A helical minibinder against a Cryobacterium DinB family protein

The binder covers a long, mostly helical face of its target, a DinB family protein from Cryobacterium. Leucines, isoleucines and valines line much of this surface, with polar residues along its edges and an aromatic loop at one end. The 84-residue binder lays two helices along it. All structures and binding effects described here come from computation, and none has been measured.

Target sequence: MMHSQRDLLLGLHAEIEGKRRQLLALDPSEFWSSKSQRAYSGCVADIVQHLDVVLHYLHEALASVRSQIYLEEELCPA

Starting binder sequence: NEELLRYFKKIIKPLPALPDSMGGFIKEVEKELKEKEKSKGKSKKGRKEVLKMLLHPMEFAEILIEIREIFFKRIDELIEESKR

Modelled complex:
């Protein structure tokens, strides 16, 4: 059960981190007005901030799951 | 597991909202595209510029759609797994 939760959290962390990188790599077009470029940058910054909050809690949840797996394997070695 | 459920609740809380600034950005892009199409869309150079302006919003929208799909699908899977 804990291994399934770890694998799901790892997958989610990787997918969110990948999308965060994609967002930051996508620059606003030089053909846009300064107003549109500022609106885009503000929107990206807001989304990245939300993703960073998610990544933070995923990291803490992963640390908790990994600690529980470690304790279970120490108490019940095959 | 109570600790994992607490983390899931903290992860879920910020996820479903796209920022209000996304709506503002979409409106500015639509306004600017319409203005460019009216003034420059009839020439080859103007049409090329309008097409290039579309590439960034389309890629941006695809990334946002994928992010929402990840949130709704993966978070639901994590919630179900935590209940076992």
């Amino acid at each position: 059960m804990m291994h399934s939760q770890r694998d799901l959290l790892l997958g989610l962390h990787a997918e969110i981190e990948g999308k965060r990188r994609q967002l930051l790599a996508l620059d606003p077009s030089e053909f846009w007005s300064s107003k549109s470029q500022r609106a885009y940058s503000g929107c990206v910054a807001d989304i990245v901030q939300h993703l960073d909050v998610v990544l933070h809690y995923l990291h803490e949840a992963l640390a908790s799951v990994r600690s529980q797996i470690y304790l279970e394997e120490e108490l019940c070695p095959a | 597991n109570e600790e994992l459920l607490r983390y899931f609740k903290k992860i879920i809380k910020p996820l479903p909202a796209l920022p209000d600034s996304m709506g503002g950005f979409i409106k500015e892009v639509e306004k600017e595209l319409k203005e460019k199409e009216k003034s420059k869309g009839k020439s080859k150079k103007g049409r090329k510029e309008v097409l290039k302006m579309l590439l960034h919003p389309m890629e941006f929208a695809e990334i946002l759609i994928e992010i929402r799909e990840i949130f709704f699908k993966r978070i639901d899977e994590l919630i179900e797994e935590s209940k076992r």

Each step alters the best design so far and is compared with it. Changes always refer to binder residues.

The first step is Ser82Glu, near the end of the binder's second helix, where the serine only grazes the target's Gln5. Predicted affinity stays about level, and the change is not kept. The glutamate cannot be placed reliably, so its contacts are unknown.

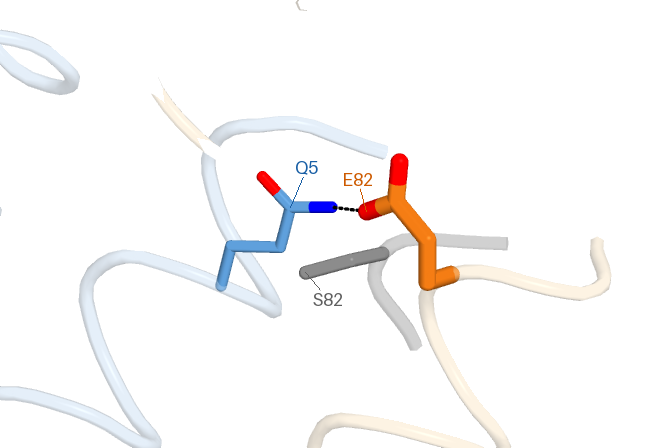
Ser82Glu beside the target's Gln5, with the old side chain gray, the new one orange and target residues blue. These views use one predicted model apiece and draw its polar contacts as dashes; the discussion ignores those that don't recur across predictions.

Next comes Tyr7Asn + Glu81Leu. Tyr7, in the first helix, rests on the target's Glu60 and Ala61, while Glu81 meets the target's Ser4, Gln5 and Leu8 and has a backbone hydrogen bond with Gln5. Computed binding hardly moves, and the pair is dropped. Asn7 retains only Ala61 and Leu81 only Leu8, suggesting that the lost contacts matter little or that the two changes offset each other.

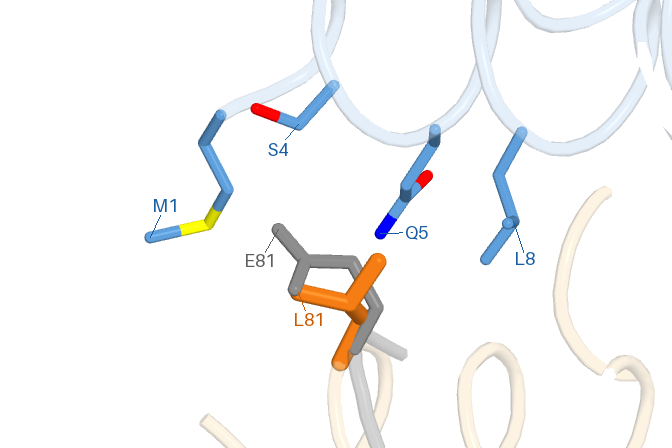
Glu81Leu with the target's Met1, Ser4, Gln5 and Leu8.

In Glu3Lys + Glu59Asp, the first glutamate hydrogen bonds to the target's Ser64 and the second lies against the target's Leu26. The result is an equivalent predicted binder, which is set aside. Lys3 gives up the hydrogen bond, while the shorter Asp59 still reaches Leu26.

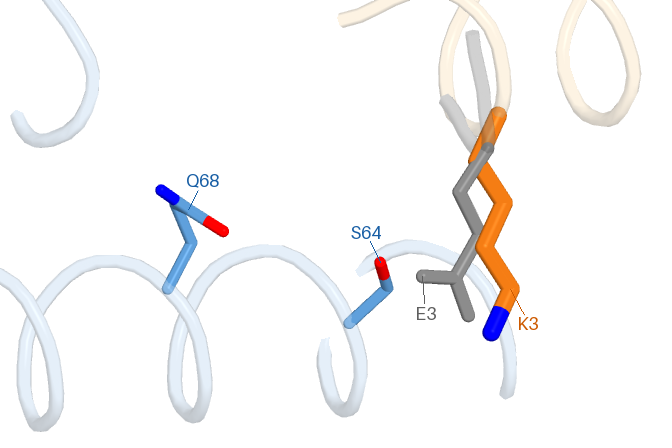
Glu3Lys with the target's Ser64 and Gln68.

Asn1Glu replaces the binder's first residue, which hydrogen bonds to the target's Gln68. Predicted affinity falls, so the asparagine stays. The complex is too uncertain to show new contacts. A neutral amide may suit this spot better than an acid, but that is conjecture.

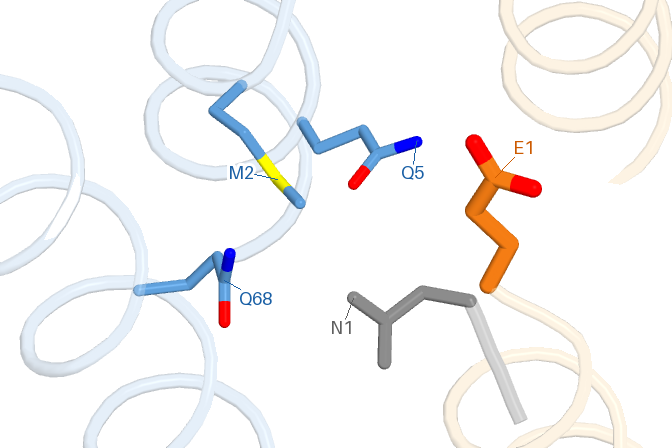
Asn1Glu with the target's Met2, Gln5 and Gln68.

Lys52Arg alters a second-helix residue that leans on Phe31 in the target's loop. There is no clear predicted gain or loss, and it is not adopted. Arginine touches the same ring, probably because both side chains can lay a long stem against it.

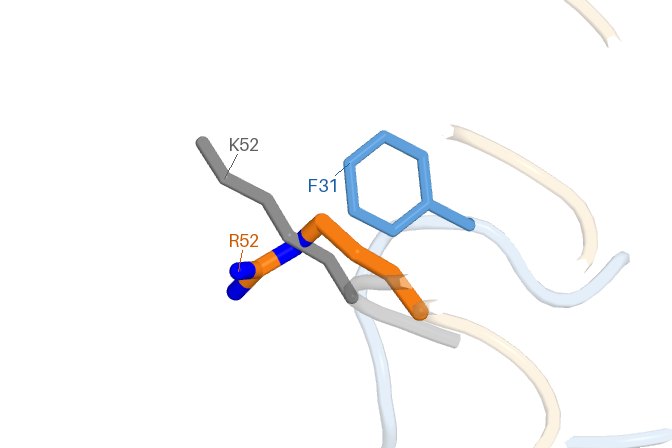
Lys52Arg against the target's Phe31.

Phe25Leu acts on a first-helix ring that sits against the target's Ala39 and Tyr40. Computed binding is much the same, and the phenylalanine remains. Leucine contacts the target's Cys43 instead, so a smaller hydrophobic group seems able to serve here.

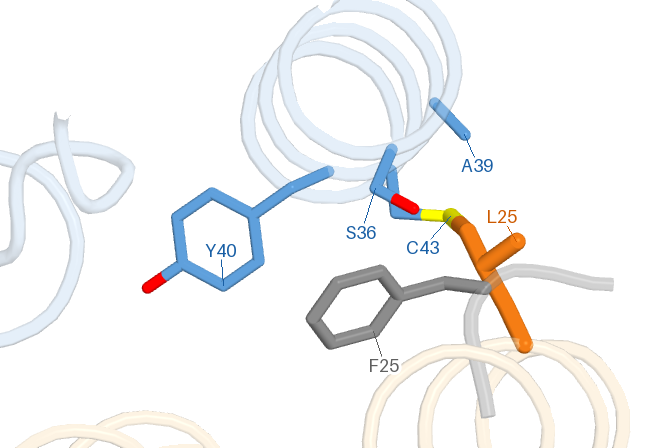
Phe25Leu with the target's Ser36, Ala39, Tyr40 and Cys43.

The following step is Ala17Arg + Leu78Met. Ala17 just brushes the target's His50, and Leu78 nestles against the target's Leu8 and Leu9. The pair is expected to leave affinity about unchanged and is not retained. Arg17 makes no more of His50, while methionine covers both leucines, plausibly because it preserves the nonpolar character of the position.

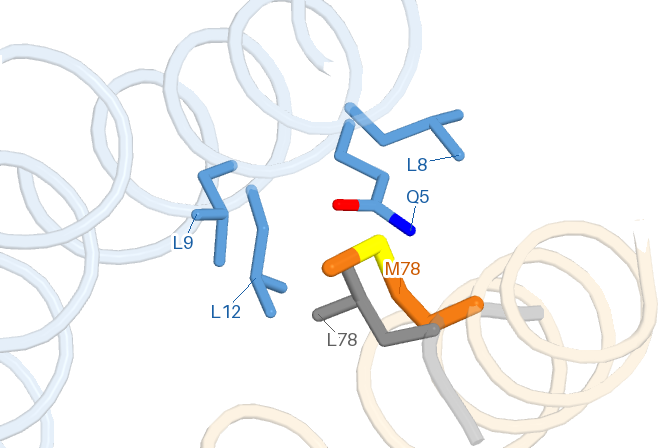
Leu78Met with the target's Gln5, Leu8, Leu9 and Leu12.

Leu78Glu puts an acid at that same contact with the target's Leu8 and Leu9. This is a predicted loss, and Leu78 stays. No dependable arrangement emerges for the complex. The likely cost is that a carboxylate must shed water beside leucines that offer it no polar partner.

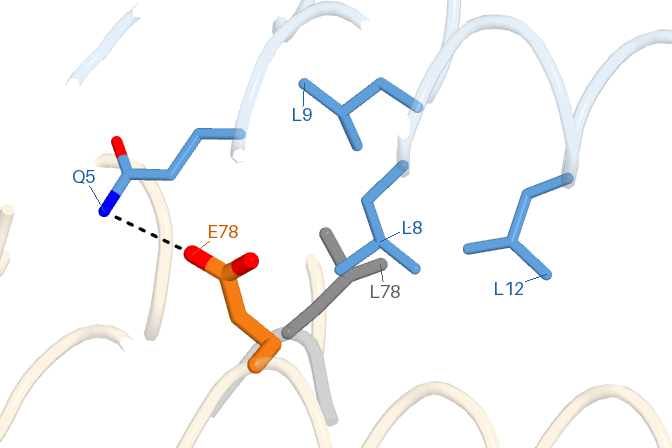
Leu78Glu with the target's Gln5, Leu8, Leu9 and Leu12.

Met22Ile + Phe25Asn + Arg74Glu involves both helices. On the target, Met22 touches Cys43, Phe25 touches Ala39 and Tyr40, and Arg74 lies over Leu12 while forming a salt bridge with Glu15. Computed binding goes down, and all three are discarded. The new contacts are unresolved. Making position 25 polar and facing Glu15 with another acid are both plausible causes, though neither is isolated.

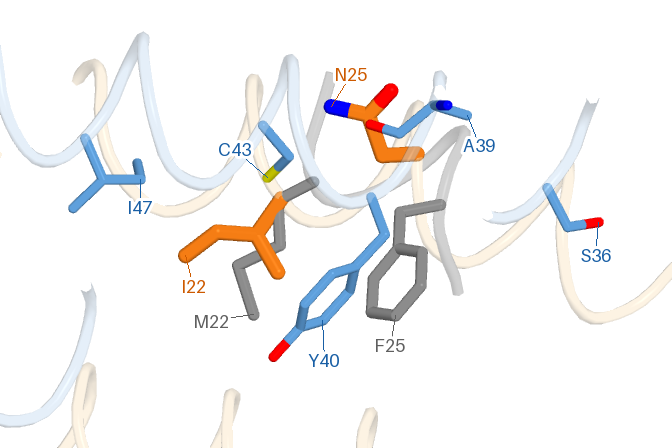
Phe25Asn and Met22Ile with the target's Ala39, Tyr40, Cys43 and Ile47.

Another step combines Leu4Tyr + Glu28Asp + Phe71Ser. Leu4 contacts the target's Met2 and Val65, Glu28 forms a salt bridge with the target's Lys35, and Phe71 sits among the target's Ile16, Leu51 and Val54. The variant is a poorer predicted binder and goes no further. Its placement on the target is uncertain. Serine would leave the hydrophobic patch under position 71 largely bare, but the other changes may share the blame.

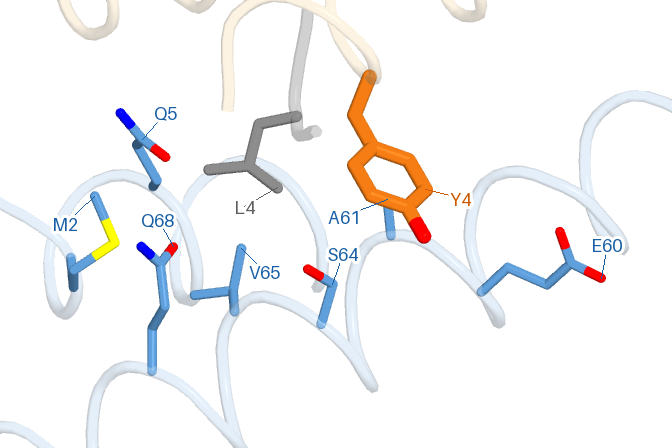
Leu4Tyr with the target's Met2, Ala61, Ser64 and Val65.

In Met22Trp + Lys36Met + Glu66Ser, the original residues respectively touch the target's Cys43, skim its Phe31 and form a salt bridge with its Lys19. The set is expected to reduce affinity and is rejected. With no trustworthy model of the complex, crowding by tryptophan and removal of the salt bridge remain only possibilities.

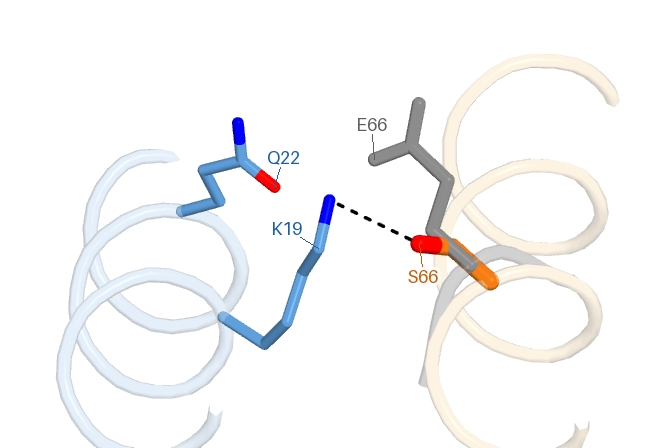
Glu66Ser with the target's Lys19 and Gln22.

Leu4Met + Glu66Met + Ile67Thr revisits the leucine beside the target's Met2 and Val65 and the glutamate paired with the target's Lys19. Its neighbor Ile67 lies against the target's Lys19 and Leu51. Predicted affinity drops, so none is carried forward. Again the contacts cannot be read. Both sets that remove Glu66 lose ground, which hints that its charge is useful, although threonine at 67 also offers Leu51 less nonpolar surface.

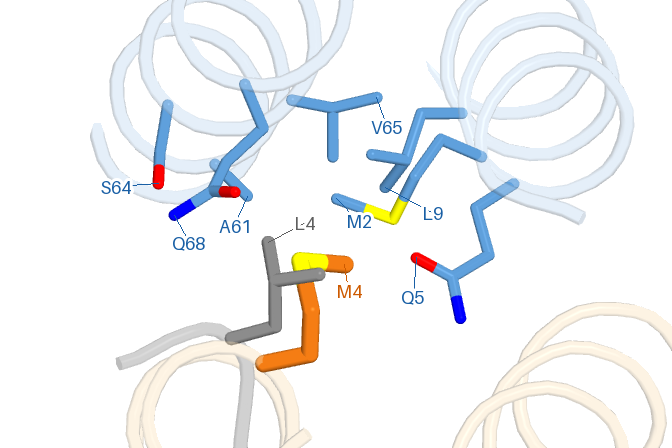
Leu4Met with the target's Met2, Ala61, Val65 and Gln68.

Next is Lys36Arg + Lys52Asn + Phe71Ile. Lys36 scarcely reaches the target's Phe31, Lys52 rests on that ring, and Phe71 contacts the target's Ile16, Leu51 and Val54. This is a better predicted binder and becomes the best design so far. Arg36 hydrogen bonds to the backbone of Phe31, Asn52 stays against the ring, and Ile71 keeps Ile16 and Val54 but lets go of Leu51. Arginine's reach and multiple donors suit an exposed loop backbone, though the credit cannot be divided among the three.

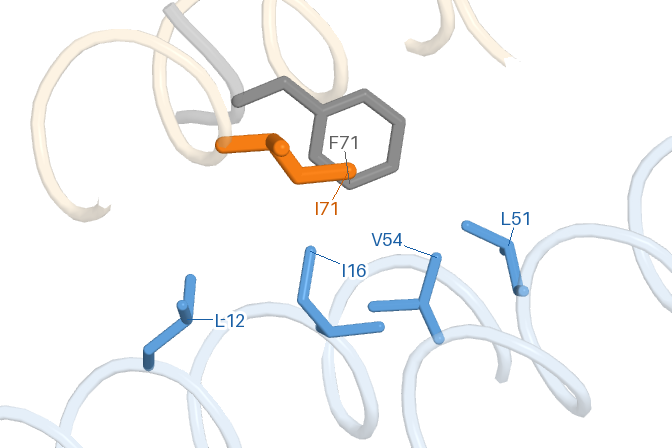
Phe71Ile with the target's Leu12, Ile16, Leu51 and Val54.

Pro14Glu changes a first-helix proline that, in the current design, makes only glancing contact with the target's His50. Predicted affinity rises sharply, and the change is carried forward. Glu14 hydrogen bonds to His50 and lays its stem on the target's Val53 and Val54. Nearby, the binder's Ala17 now meets His50 and its Ser21 meets the target's Ile47. Glutamate probably suits the mix of polar and nonpolar partners, and removing proline restores a backbone hydrogen bond donor, which may help the helix settle.

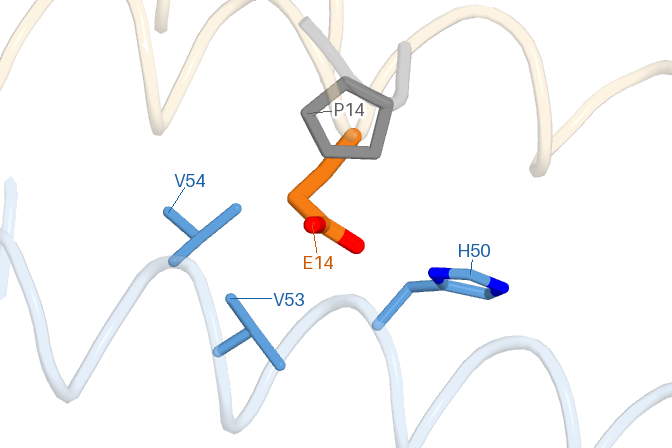
Pro14Glu with the target's His50, Val53 and Val54.

Phe25Gln returns to a ring now surrounded by the target's Trp32, Ala39, Tyr40 and Cys43. The predicted loss is large, and Phe25 is retained. Glutamine keeps Ala39 and Cys43 but loses both aromatic partners. Since leucine was tolerated earlier and asparagine was part of a losing set, the site appears to need hydrophobicity more than a ring as such.

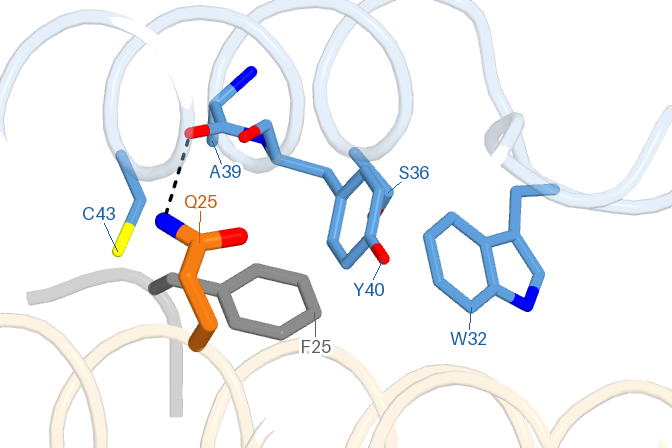
Phe25Gln with the target's Trp32, Ala39, Tyr40 and Cys43.

In Lys10Val + Met53Trp + Glu77Met, Lys10 starts against the target's Tyr57, Met53 against its Phe31 and Trp32, and Glu77 against its Leu8. Computed binding goes down steeply, and the set is abandoned. All three replacements keep the same partners, so their contacts do not explain the result. Tryptophan might crowd the loop, as the binder's Glu32 loses touch with the target's Trp32.

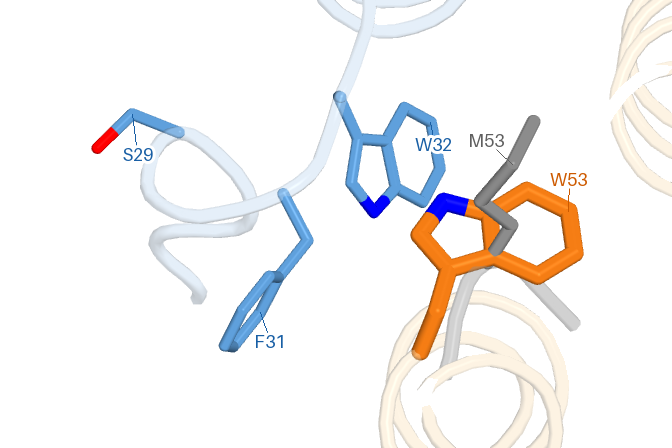
Met53Trp with the target's Ser29, Phe31 and Trp32.

Glu32Asp + Leu78Ile alters opposite ends of the interface. Glu32 lies on the target's Trp32 and Ser33 and hydrogen bonds to its Ser33 and Ser36, while Leu78 touches the target's Gln5, Leu8 and Leu9. The pair is expected to enhance affinity and becomes the best design so far. Both new residues preserve those contacts. Elsewhere, the binder's Glu28 gains a backbone hydrogen bond with the target's Ser36, and its Lys31 no longer sits close to the target's like-charged Lys35. The shorter acid may seat the helix better, but neither change is tested alone.

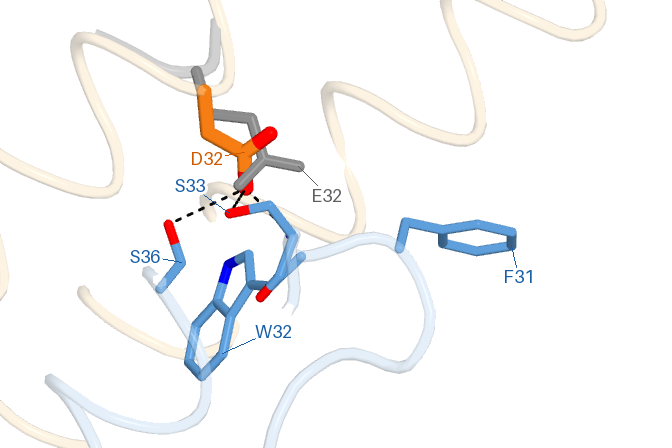
Glu32Asp with the target's Phe31, Trp32, Ser33 and Ser36.

Glu3Lys is then tried by itself, on the glutamate that hydrogen bonds to the target's Ser64. Predicted affinity holds steady, and Glu3 stays. Lysine only brushes the serine, suggesting, as before, that this peripheral bond contributes little.

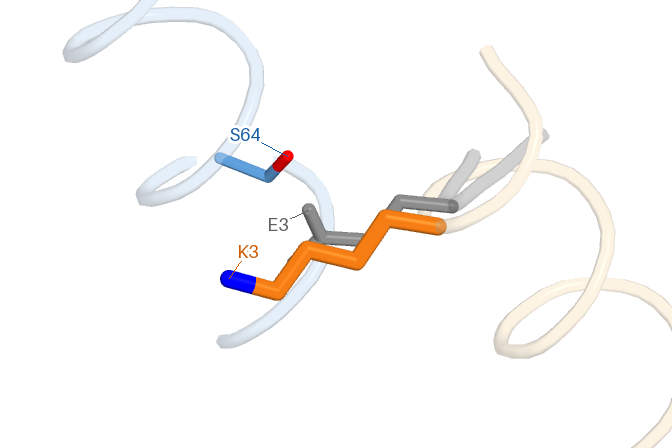
Glu3Lys beside the target's Ser64.

The best design overall carries Pro14Glu + Glu32Asp + Lys36Arg + Lys52Asn + Phe71Ile + Leu78Ile. It is a far better predicted binder than the starting design, and its interface is modelled with confidence.

Final binder sequence: NEELLRYFKKIIKELPALPDSMGGFIKEVEKDLKEREKSKGKSKKGRKEVLNMLLHPMEFAEILIEIREIIFKRIDEIIEESKR

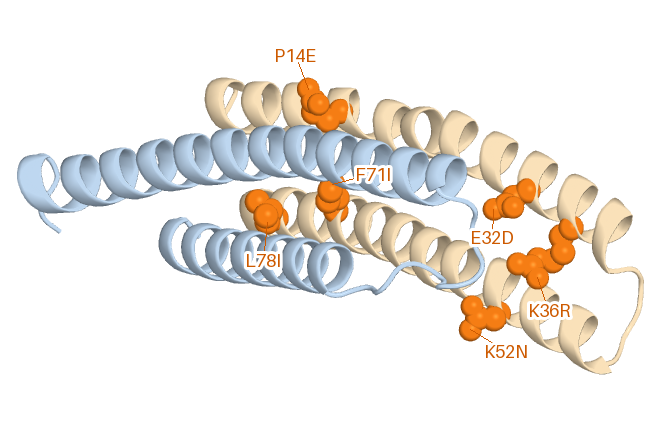
The whole final complex, with the target pale blue, the binder pale orange and side chains that differ from the start as orange spheres.

For this target, the predictions favor a hydrophobic strip edged with well-placed polar groups. The clearest single-change evidence supports glutamate at binder position 14, facing the target's His50, Val53 and Val54; a sizeable nonpolar residue at 25, beside the target's Trp32 and Tyr40; and a nonpolar residue at 78, over the target's Leu8 and Leu9. Isoleucine serves at 71, against the target's Ile16. The binder's Ile11, Phe60, Ile63 and Leu64 fill out the strip in the model, though they are never varied.

Evidence from combined changes favors aspartate at binder position 32 for the target's Ser33 and Ser36, arginine at 36 for the backbone of its Phe31, and keeping the binder's Met53 against the aromatic loop. It also supports leaving the binder's Glu66 and Arg74 paired with the target's Lys19 and Glu15. Positions 3 and 82 look more forgiving. The predictions argue against proline at 14, polar side chains at 25 and glutamate at 1 or 78, and more tentatively against serine at 71 and tryptophan at 22 or 53.